Interviewer: The target is a helix-turn-helix transcriptional regulator from Nocardia abscessus, and its site mixes greasy side chains with charges and exposed loops. How does a small helical binder cover the first while finding polar partners for the rest?

The target sequence is: MRLALTVLAELDPGGCASTAERVRLLLQRCLGTTPPEIAVISRLLTMHPRTLQRRLAAEGTSFATILDEVRRRQAHRYLTTTEMPMSQIAHLVGLADQSILTRYARRWWNATPREIRRGVPFA

The starting binder is: MSPLDREALEIIEELIESNIEKIKEVSRRKDLSPRDSLVIREIYVRALRYLIPLYYRILRESQ

Predicted structure:
């Protein structure tokens, strides 16, 4: 019981977490090891992809929006707190290679991953 | 057991196996510092700590 209550608190910390929050928490734990596709994530939540998509839309968001936010936050954390190779960071945030990571970094931060890691001041 | 639950359990099993294999692969890499190797392995372990209880919860609730 006590271990199960701890796990449940991590899976649903408010007891009434929104569908968007459930998706965010799942991605935060499993991005890089789970294909970041709505079909896969919906199965982990034991619901059909169409149902997940509908519920997220009703909450004013989308799977793509949540995934982009989680990717951005995790990539920033890995860049600034580790020295792991850029290709490894790309993989851990569910991107195929570091060239794709660079494209995302330019959109998110107007900077390359290397510039973010070095703490480059204003351009 | 519902088809949705069966699909979830199958996906989770594959993810657990993949995570274990990734931990072993990272342990063999020579291009990572010991600290970075540990950080990466801990990321995969954190996923396992979520996936394993989830697997048994779904299994129990589907029976």
């Amino acid at each position: 019981m006590r271990l199960a209550l701890t796990v449940l608190a991590e899976l649903d910390p408010g007891g009434c977490a929104s569908t968007a929050e459930r998706v965010r928490l799942l991605l935060q734990r499993c991005l890089g090891t789970t294909p970041p596709e709505i079909a896969v994530i919906s199965r982990l939540l034991t619901m059909h992809p169409r149902t997940l998509q509908r519920r997220l839309a009703a909450e004013g968001t989308s799977f793509a929006t949540i995934l982009d936010e989680v990717r951005r936050r995790q990539a920033h954390r890995y860049l600034t707190t580790t020295e792991m190779p850029m290709s490894q960071i790309a993989h851990l945030v569910g991107l195929a290679d570091q060239s794709i990571l660079t494209r995302y970094a330019r959109r998110w931060w107007n900077a390359t991953p290397r510039e973010i890691r070095r703490g480059v001041p204003f351009a | 057991m519902s088809p949705l639950d069966r699909e979830a359990l199958e996906i989770i099993e594959e993810l657990i196996e993949s995570n274990i294999e990734k931990i072993k692969e990272v342990s063999r890499r020579k291009d990572l510092s010991p600290r970075d190797s540990l950080v990466i392995r801990e990321i995969y372990v954190r996923a396992l700590r979520y996936l394993i209880p989830l697997y048994y919860r779904i299994l129990r609730e589907s029976q």

Designer: It uses two helices. The first lies against target R43 and L44, while the second runs from target M84 past L92 to C30. All structures and binding effects here are computed estimates that only experiments could confirm.

Interviewer: Each mutant changes the binder and is compared with the parent sequence, the best so far. What does E17->A + R46->G + L51->Y do?

Designer: It is a predicted gain and becomes the parent sequence. In the second helix, Y51 keeps leucine's contact with target C30 and adds a hydrogen bond to target T33, so tyrosine may suit a spot that is part greasy, part polar. Binder N19 also gains a bond to that threonine's backbone. Positions 17 and 46 have little contact either way, though no mutation is isolated.

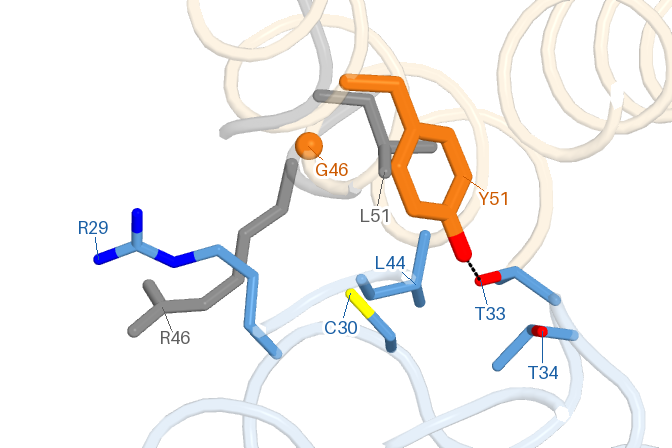
L51->Y and R46->G near target R29, C30 and T33, with old side chains gray, new ones orange and target residues blue. These views use one predicted model apiece and draw its polar contacts as dashes; some don't hold up in repeat predictions, and the text doesn't count them.

Interviewer: And K22->T + D36->V + A47->Y?

Designer: That scores far below the parent sequence. Binder D36, in the second helix, hydrogen-bonds to the backbone of target E83 and M84; valine still touches them but cannot make those bonds. The bulkier Y47 also trades target T33 for target R29, and binder Y50 loses target C30, so the cause may be shared.

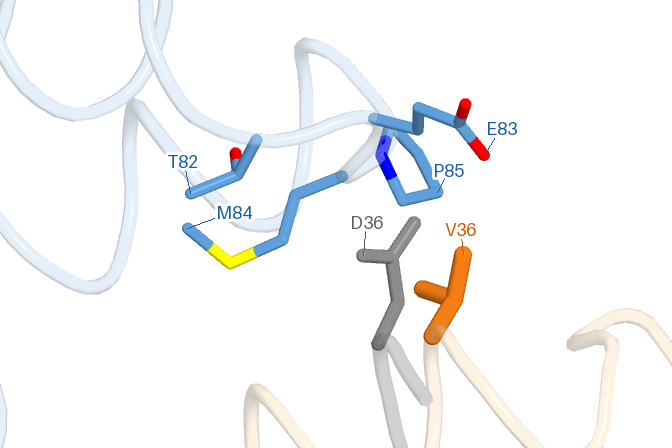
D36->V beside target E83 and M84.

Interviewer: What about L4->E + E7->Q + D36->H?

Designer: A large predicted loss, with no reliable binding pose. In the parent's first helix, L4 rests on target R43 and M47, and E7 forms a salt bridge with that arginine. Losing a greasy contact, a charge pair and the aspartate together plausibly weakens both ends of the interface.

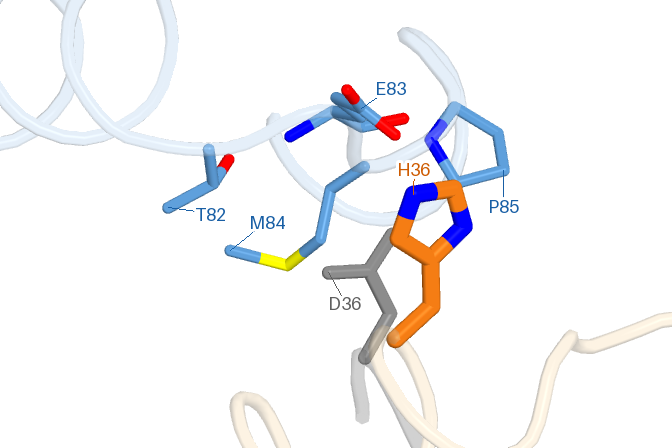
D36->H near target E83, M84 and P85.

Interviewer: How does I43->F + Y50->E + L54->V fare?

Designer: It comes out far behind in the prediction. Binder F43 leaves target Y78 and reaches toward the stretch from C30 to T33. Binder E50 gains a salt bridge with target R29 but loses tyrosine's contact with target L26. The new charge pair apparently cannot offset the altered packing.

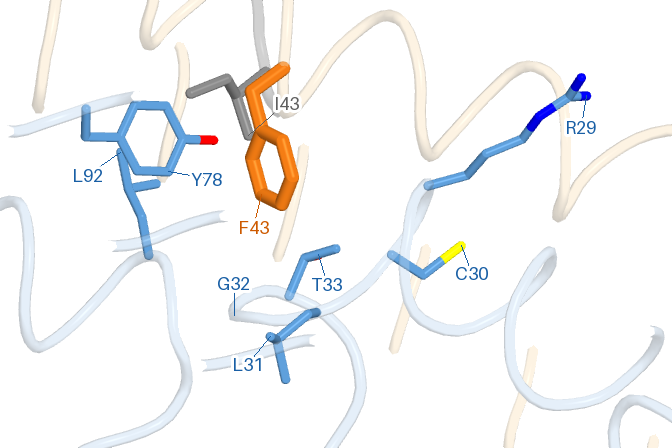
I43->F among target C30, T33, Y78 and L92.

Interviewer: Take L15->S + R29->I + D36->H.

Designer: It is predicted to be very harmful, and no trustworthy complex emerges. The parent's L15 covers target T34 and L44, and the binder's own R29, in its loop, hydrogen-bonds to target Q88. Serine offers little greasy surface and isoleucine no side-chain hydrogen bond, while D36 is gone too.

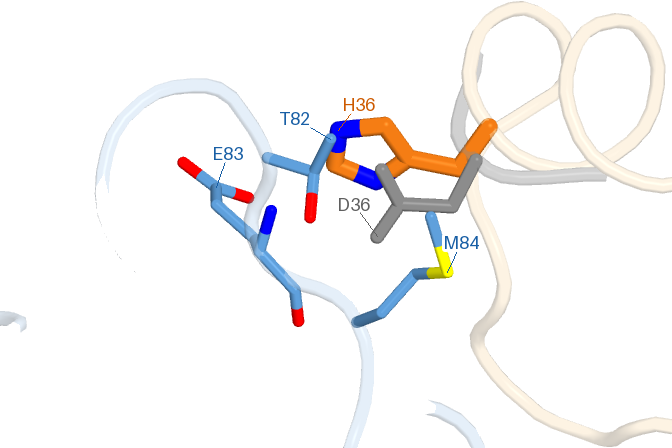
D36->H beside target T82, E83 and M84.

Interviewer: What happens with N19->T + I40->V + I43->A?

Designer: This mutant scores above the parent sequence and replaces it. Binder T19 rests on target T33 instead of bonding to its backbone. A43 largely lets go of target Y78 and L92, but neighbors take over: binder V40 and Y44 now reach L92, and V39 meets Y78 and M84. Smaller side chains may let the second helix settle closer, although the credit belongs to the set.

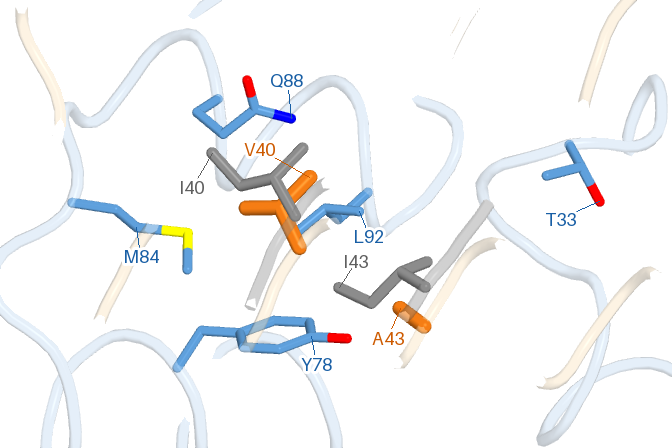
I40->V and I43->A facing target Y78, M84, Q88 and L92.

Interviewer: And I12->V + D36->R + L54->W?

Designer: The prediction puts it far behind, without a dependable pose. Arginine reverses the charge at binder position 36, where aspartate accepts backbone hydrogen bonds. The mutant also shortens I12, which lies on target L44, and adds bulk at position 54, which only grazes it.

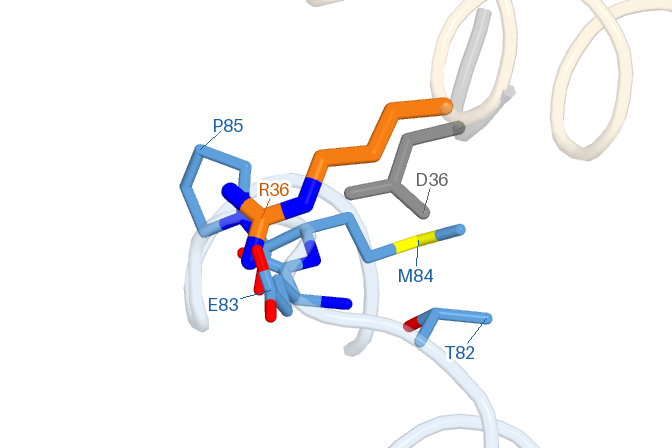
D36->R near target E83 and M84, with the mutant overlaid on the parent's pose.

Interviewer: What of D36->S + Y50->K + Y51->R?

Designer: Another large predicted loss, and the placement is again uncertain. The parent's tyrosines cover target L26, C30 and T33. Their replacements bring positive charges to a fairly greasy patch beside target R29, a likely mismatch, and serine lacks aspartate's charge and reach.

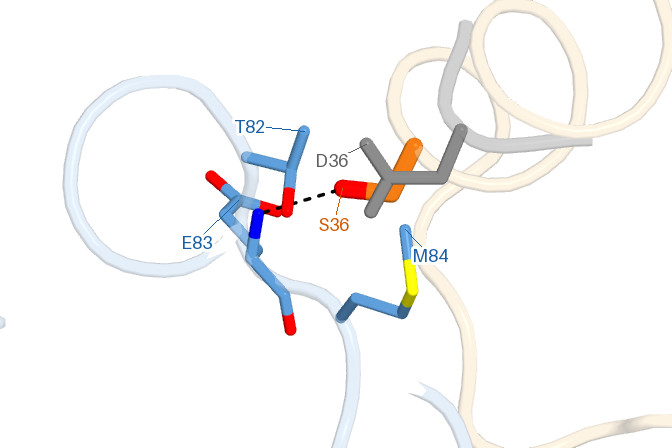
D36->S next to target T82, E83 and M84.

Interviewer: How about I11->V + D31->F + Y50->F?

Designer: It is predicted to be harmless, but with no gain the parent sequence stays. Binder F50 keeps target L26 and C30 and extends to V7, L8, L11 and R29, suggesting that the hydroxyl is dispensable. V11 still touches target R43, and in the binder's loop F31 picks up target P85 as L32 loses it. Broader contact need not mean better predicted binding.

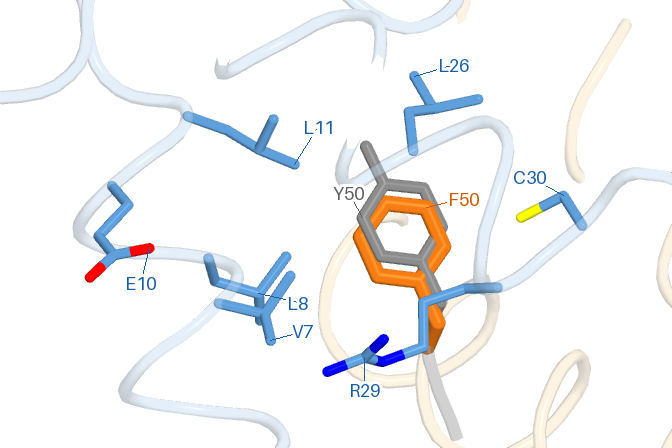
Y50->F among target V7, L8, L11, L26 and C30.

Interviewer: What does E7->A + L32->W + V40->F give?

Designer: It scores well below the parent sequence, a large drop. Alanine removes the salt bridge with target R43. Binder W32 moves from target M84 and P85 to Q88, while F40 keeps valine's partners. Binder R29 loses its bond to target Q88, and D36 its bond to target E83, so the big rings may crowd out polar contacts.

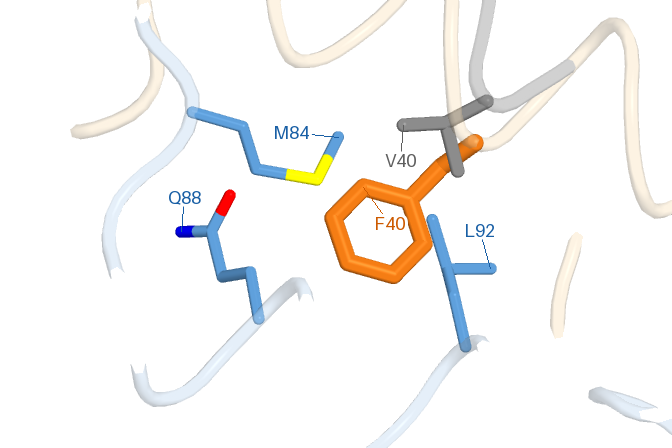
V40->F against target M84, Q88 and L92.

Interviewer: And K22->Q + D31->K + Y51->W?

Designer: That comes out behind in the prediction. Binder Q22 preserves lysine's hydrogen bond to target H91, and position 31 stays peripheral. W51, however, abandons target C30 and T33 for L26, R29 and L44. The pose shifts, and binder E10 replaces E7 as the partner of target R43. Tryptophan may be too large for tyrosine's place.

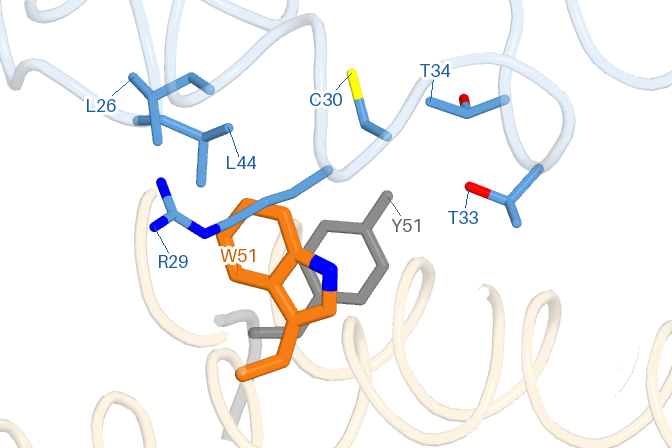
Y51->W near target L26, R29, C30, T33 and L44.

Interviewer: Consider E7->F + Y44->F + Y51->I.

Designer: It is predicted to be strongly harmful, leaving no credible pose. The mutations remove the charge that pairs with target R43 and the Y51 hydroxyl that bonds to target T33. Binder Y44, which lies on target T33 and L92, keeps its ring, but its share of the loss cannot be separated.

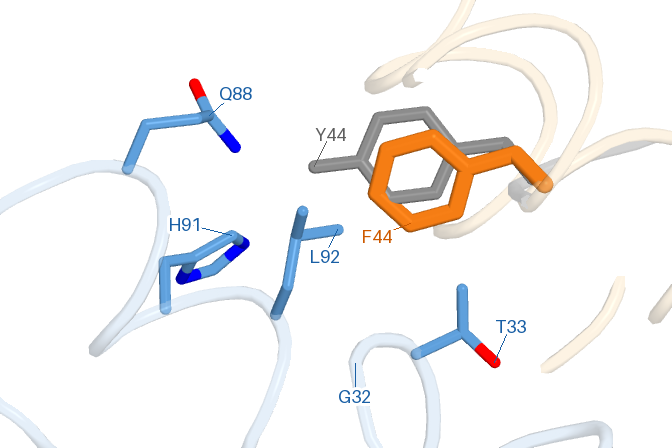
Y44->F near target T33, H91 and L92, with the mutant superimposed on the parent's pose.

Interviewer: What about D5->T + K22->Q + D36->Y?

Designer: A large predicted loss, with no settled binding position. Binder D5 only brushes target T46, and glutamine at position 22 has already shown it can reach target H91. Suspicion therefore falls on Y36, a bulky ring where a compact carboxylate meets the target's backbone.

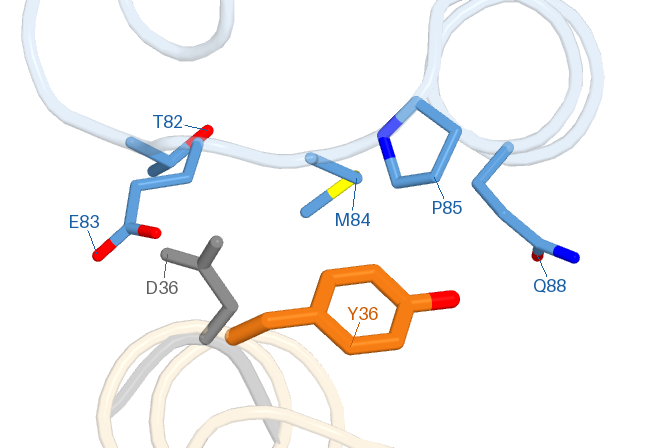
D36->Y beside target E83, M84, P85 and Q88.

Interviewer: How does T19->S + Y44->A + G46->A compare?

Designer: It scores far below the parent sequence. Binder S19 and A44 hardly reach target T33, and target L92 loses both Y44 and V40 as partners. Position 46 remains marginal. Trimming these side chains probably leaves the middle of the interface underfilled.

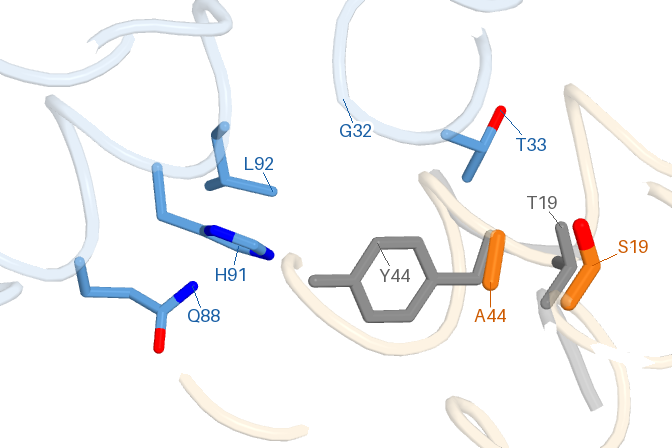
Y44->A and T19->S around target T33, H91 and L92.

Interviewer: And I12->M + Y51->S + P53->V?

Designer: That is predicted to be harmful. Binder S51 loses the bond to target T33 and scarcely meets C30. M12 keeps target L44, although binder L15 loses it. V53 gains target L3, A4 and V7, but this contact at the edge seems not to make up for the missing tyrosine.

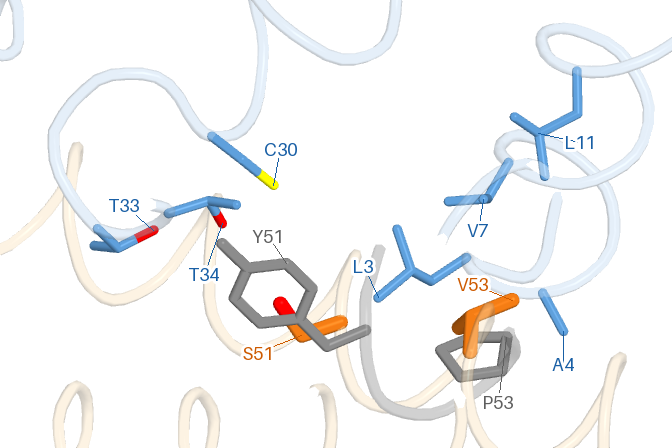
Y51->S and P53->V with target L3, A4, V7, C30 and T33.

Interviewer: What comes of L15->E + Y50->S + R57->N?

Designer: It falls far behind in the prediction. Binder E15 gives up leucine's fit against target T34 and L44, and S50 touches target R29 in place of L26 and C30. N57 reaches target L8, but two greasy patches have lost their partners, which likely matters more.

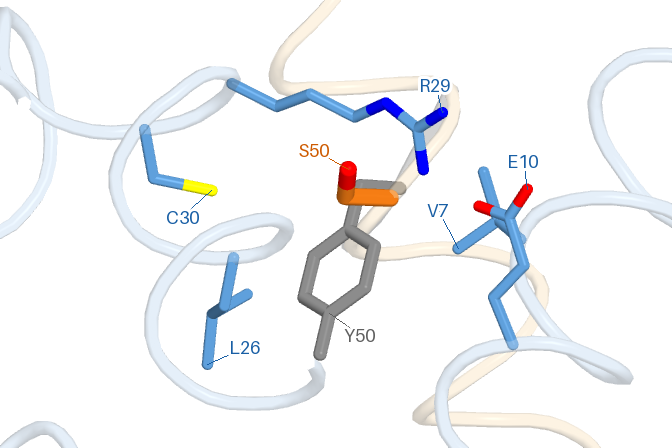
Y50->S near target L26, R29 and C30.

Interviewer: What about V39->A + A47->G + R49->E?

Designer: It scores about level with the parent sequence, which is kept. Binder G47 exchanges contact with target C30 and T33 for a backbone hydrogen bond with target R29, and E49 forms a salt bridge with the same arginine. A39 loses target Y78. The polar gains may simply balance the lost packing.

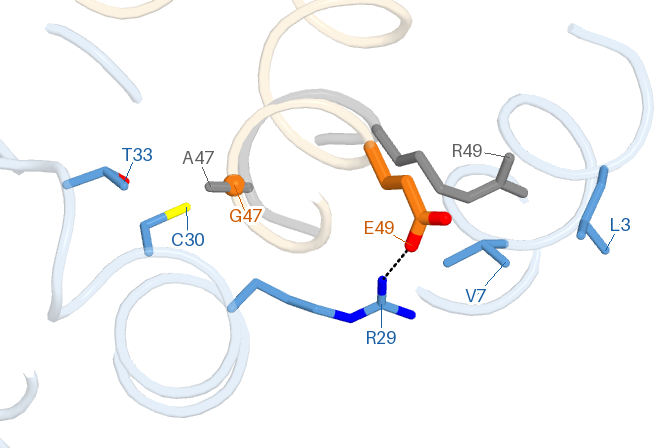
A47->G and R49->E near target R29, C30 and T33.

Interviewer: And L32->Y + D36->E + L54->Y?

Designer: The predicted loss is large, and the binder finds no convincing pose. Glutamate keeps the charge of D36 but is longer, so precise reach to the target's backbone may matter. Tyrosine also replaces the leucine lying on target M84 and P85 and enlarges position 54, so length is only one possible cause.

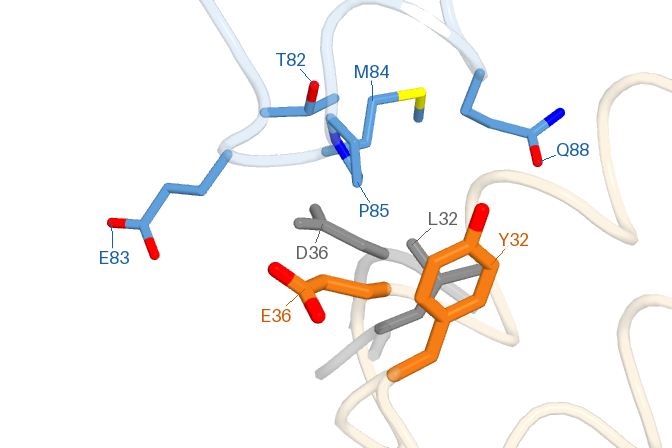
D36->E and L32->Y near target E83, M84 and P85, with the mutant placed in the parent's pose.

Interviewer: How does V40->Q + G46->D + Y50->E fare?

Designer: It is predicted to be very harmful. Binder Q40 keeps target L92 but loses M84 and Q88, while D46 makes little contact. E50 pairs with target R29 and still touches L26 and C30, though a carboxylate is probably a poor cover for that greasy surface.

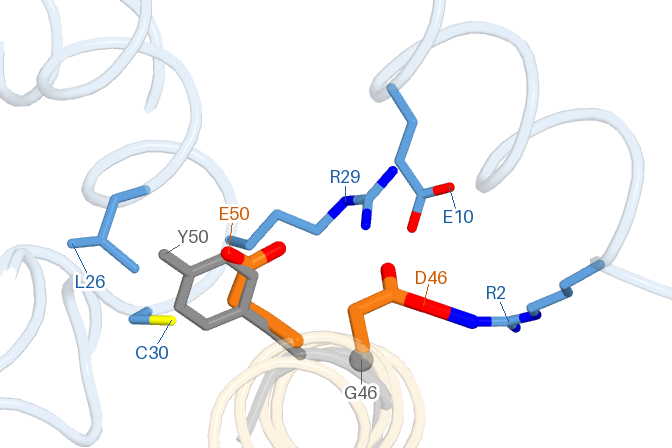
Y50->E and G46->D beside target L26, R29 and C30.

Interviewer: Which design is best overall?

Designer: The one carrying E17->A + R46->G + L51->Y and N19->T + I40->V + I43->A. It scores far above the start, and its interface is predicted with confidence.

Its sequence is: MSPLDREALEIIEELIASTIEKIKEVSRRKDLSPRDSLVVREAYVGALRYYIPLYYRILRESQ

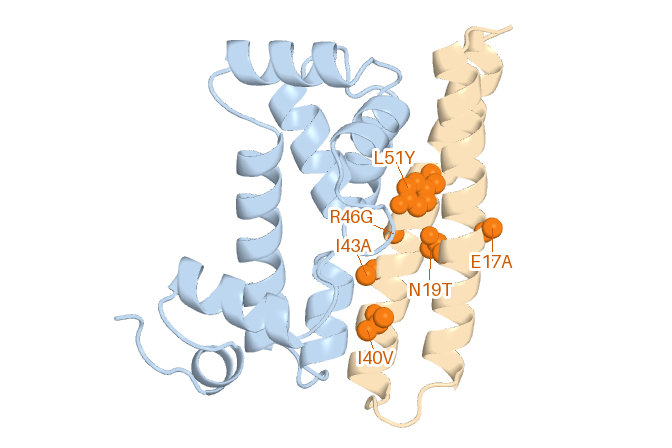
The final complex, with the target pale blue, the binder pale orange and side chains that differ from the start as orange spheres.

Interviewer: So what does this target want from a binder?

Designer: With the caveat that mutations always come in groups, the predictions favor aspartate at binder position 36, bonded to the backbone of target E83 and M84. Every mutant replacing it is a large predicted loss. They also favor keeping binder E7 paired with target R43, and binder R29 bonded to target Q88.

Between those polar anchors, they favor fitted packing. That means leucine at binder position 15 against target L44, compact residues at binder positions 40 and 43, and binder Y44 across target T33 and L92. Binder position 50 does best with tyrosine or phenylalanine over target L26 and C30, and position 51 with tyrosine, which both covers C30 and bonds to T33.

The predictions argue against charged or small polar residues at binder positions 15, 50 and 51, against large rings at 32, 40 and 43, and against giving up central packing for a salt bridge or extra contact at the rim.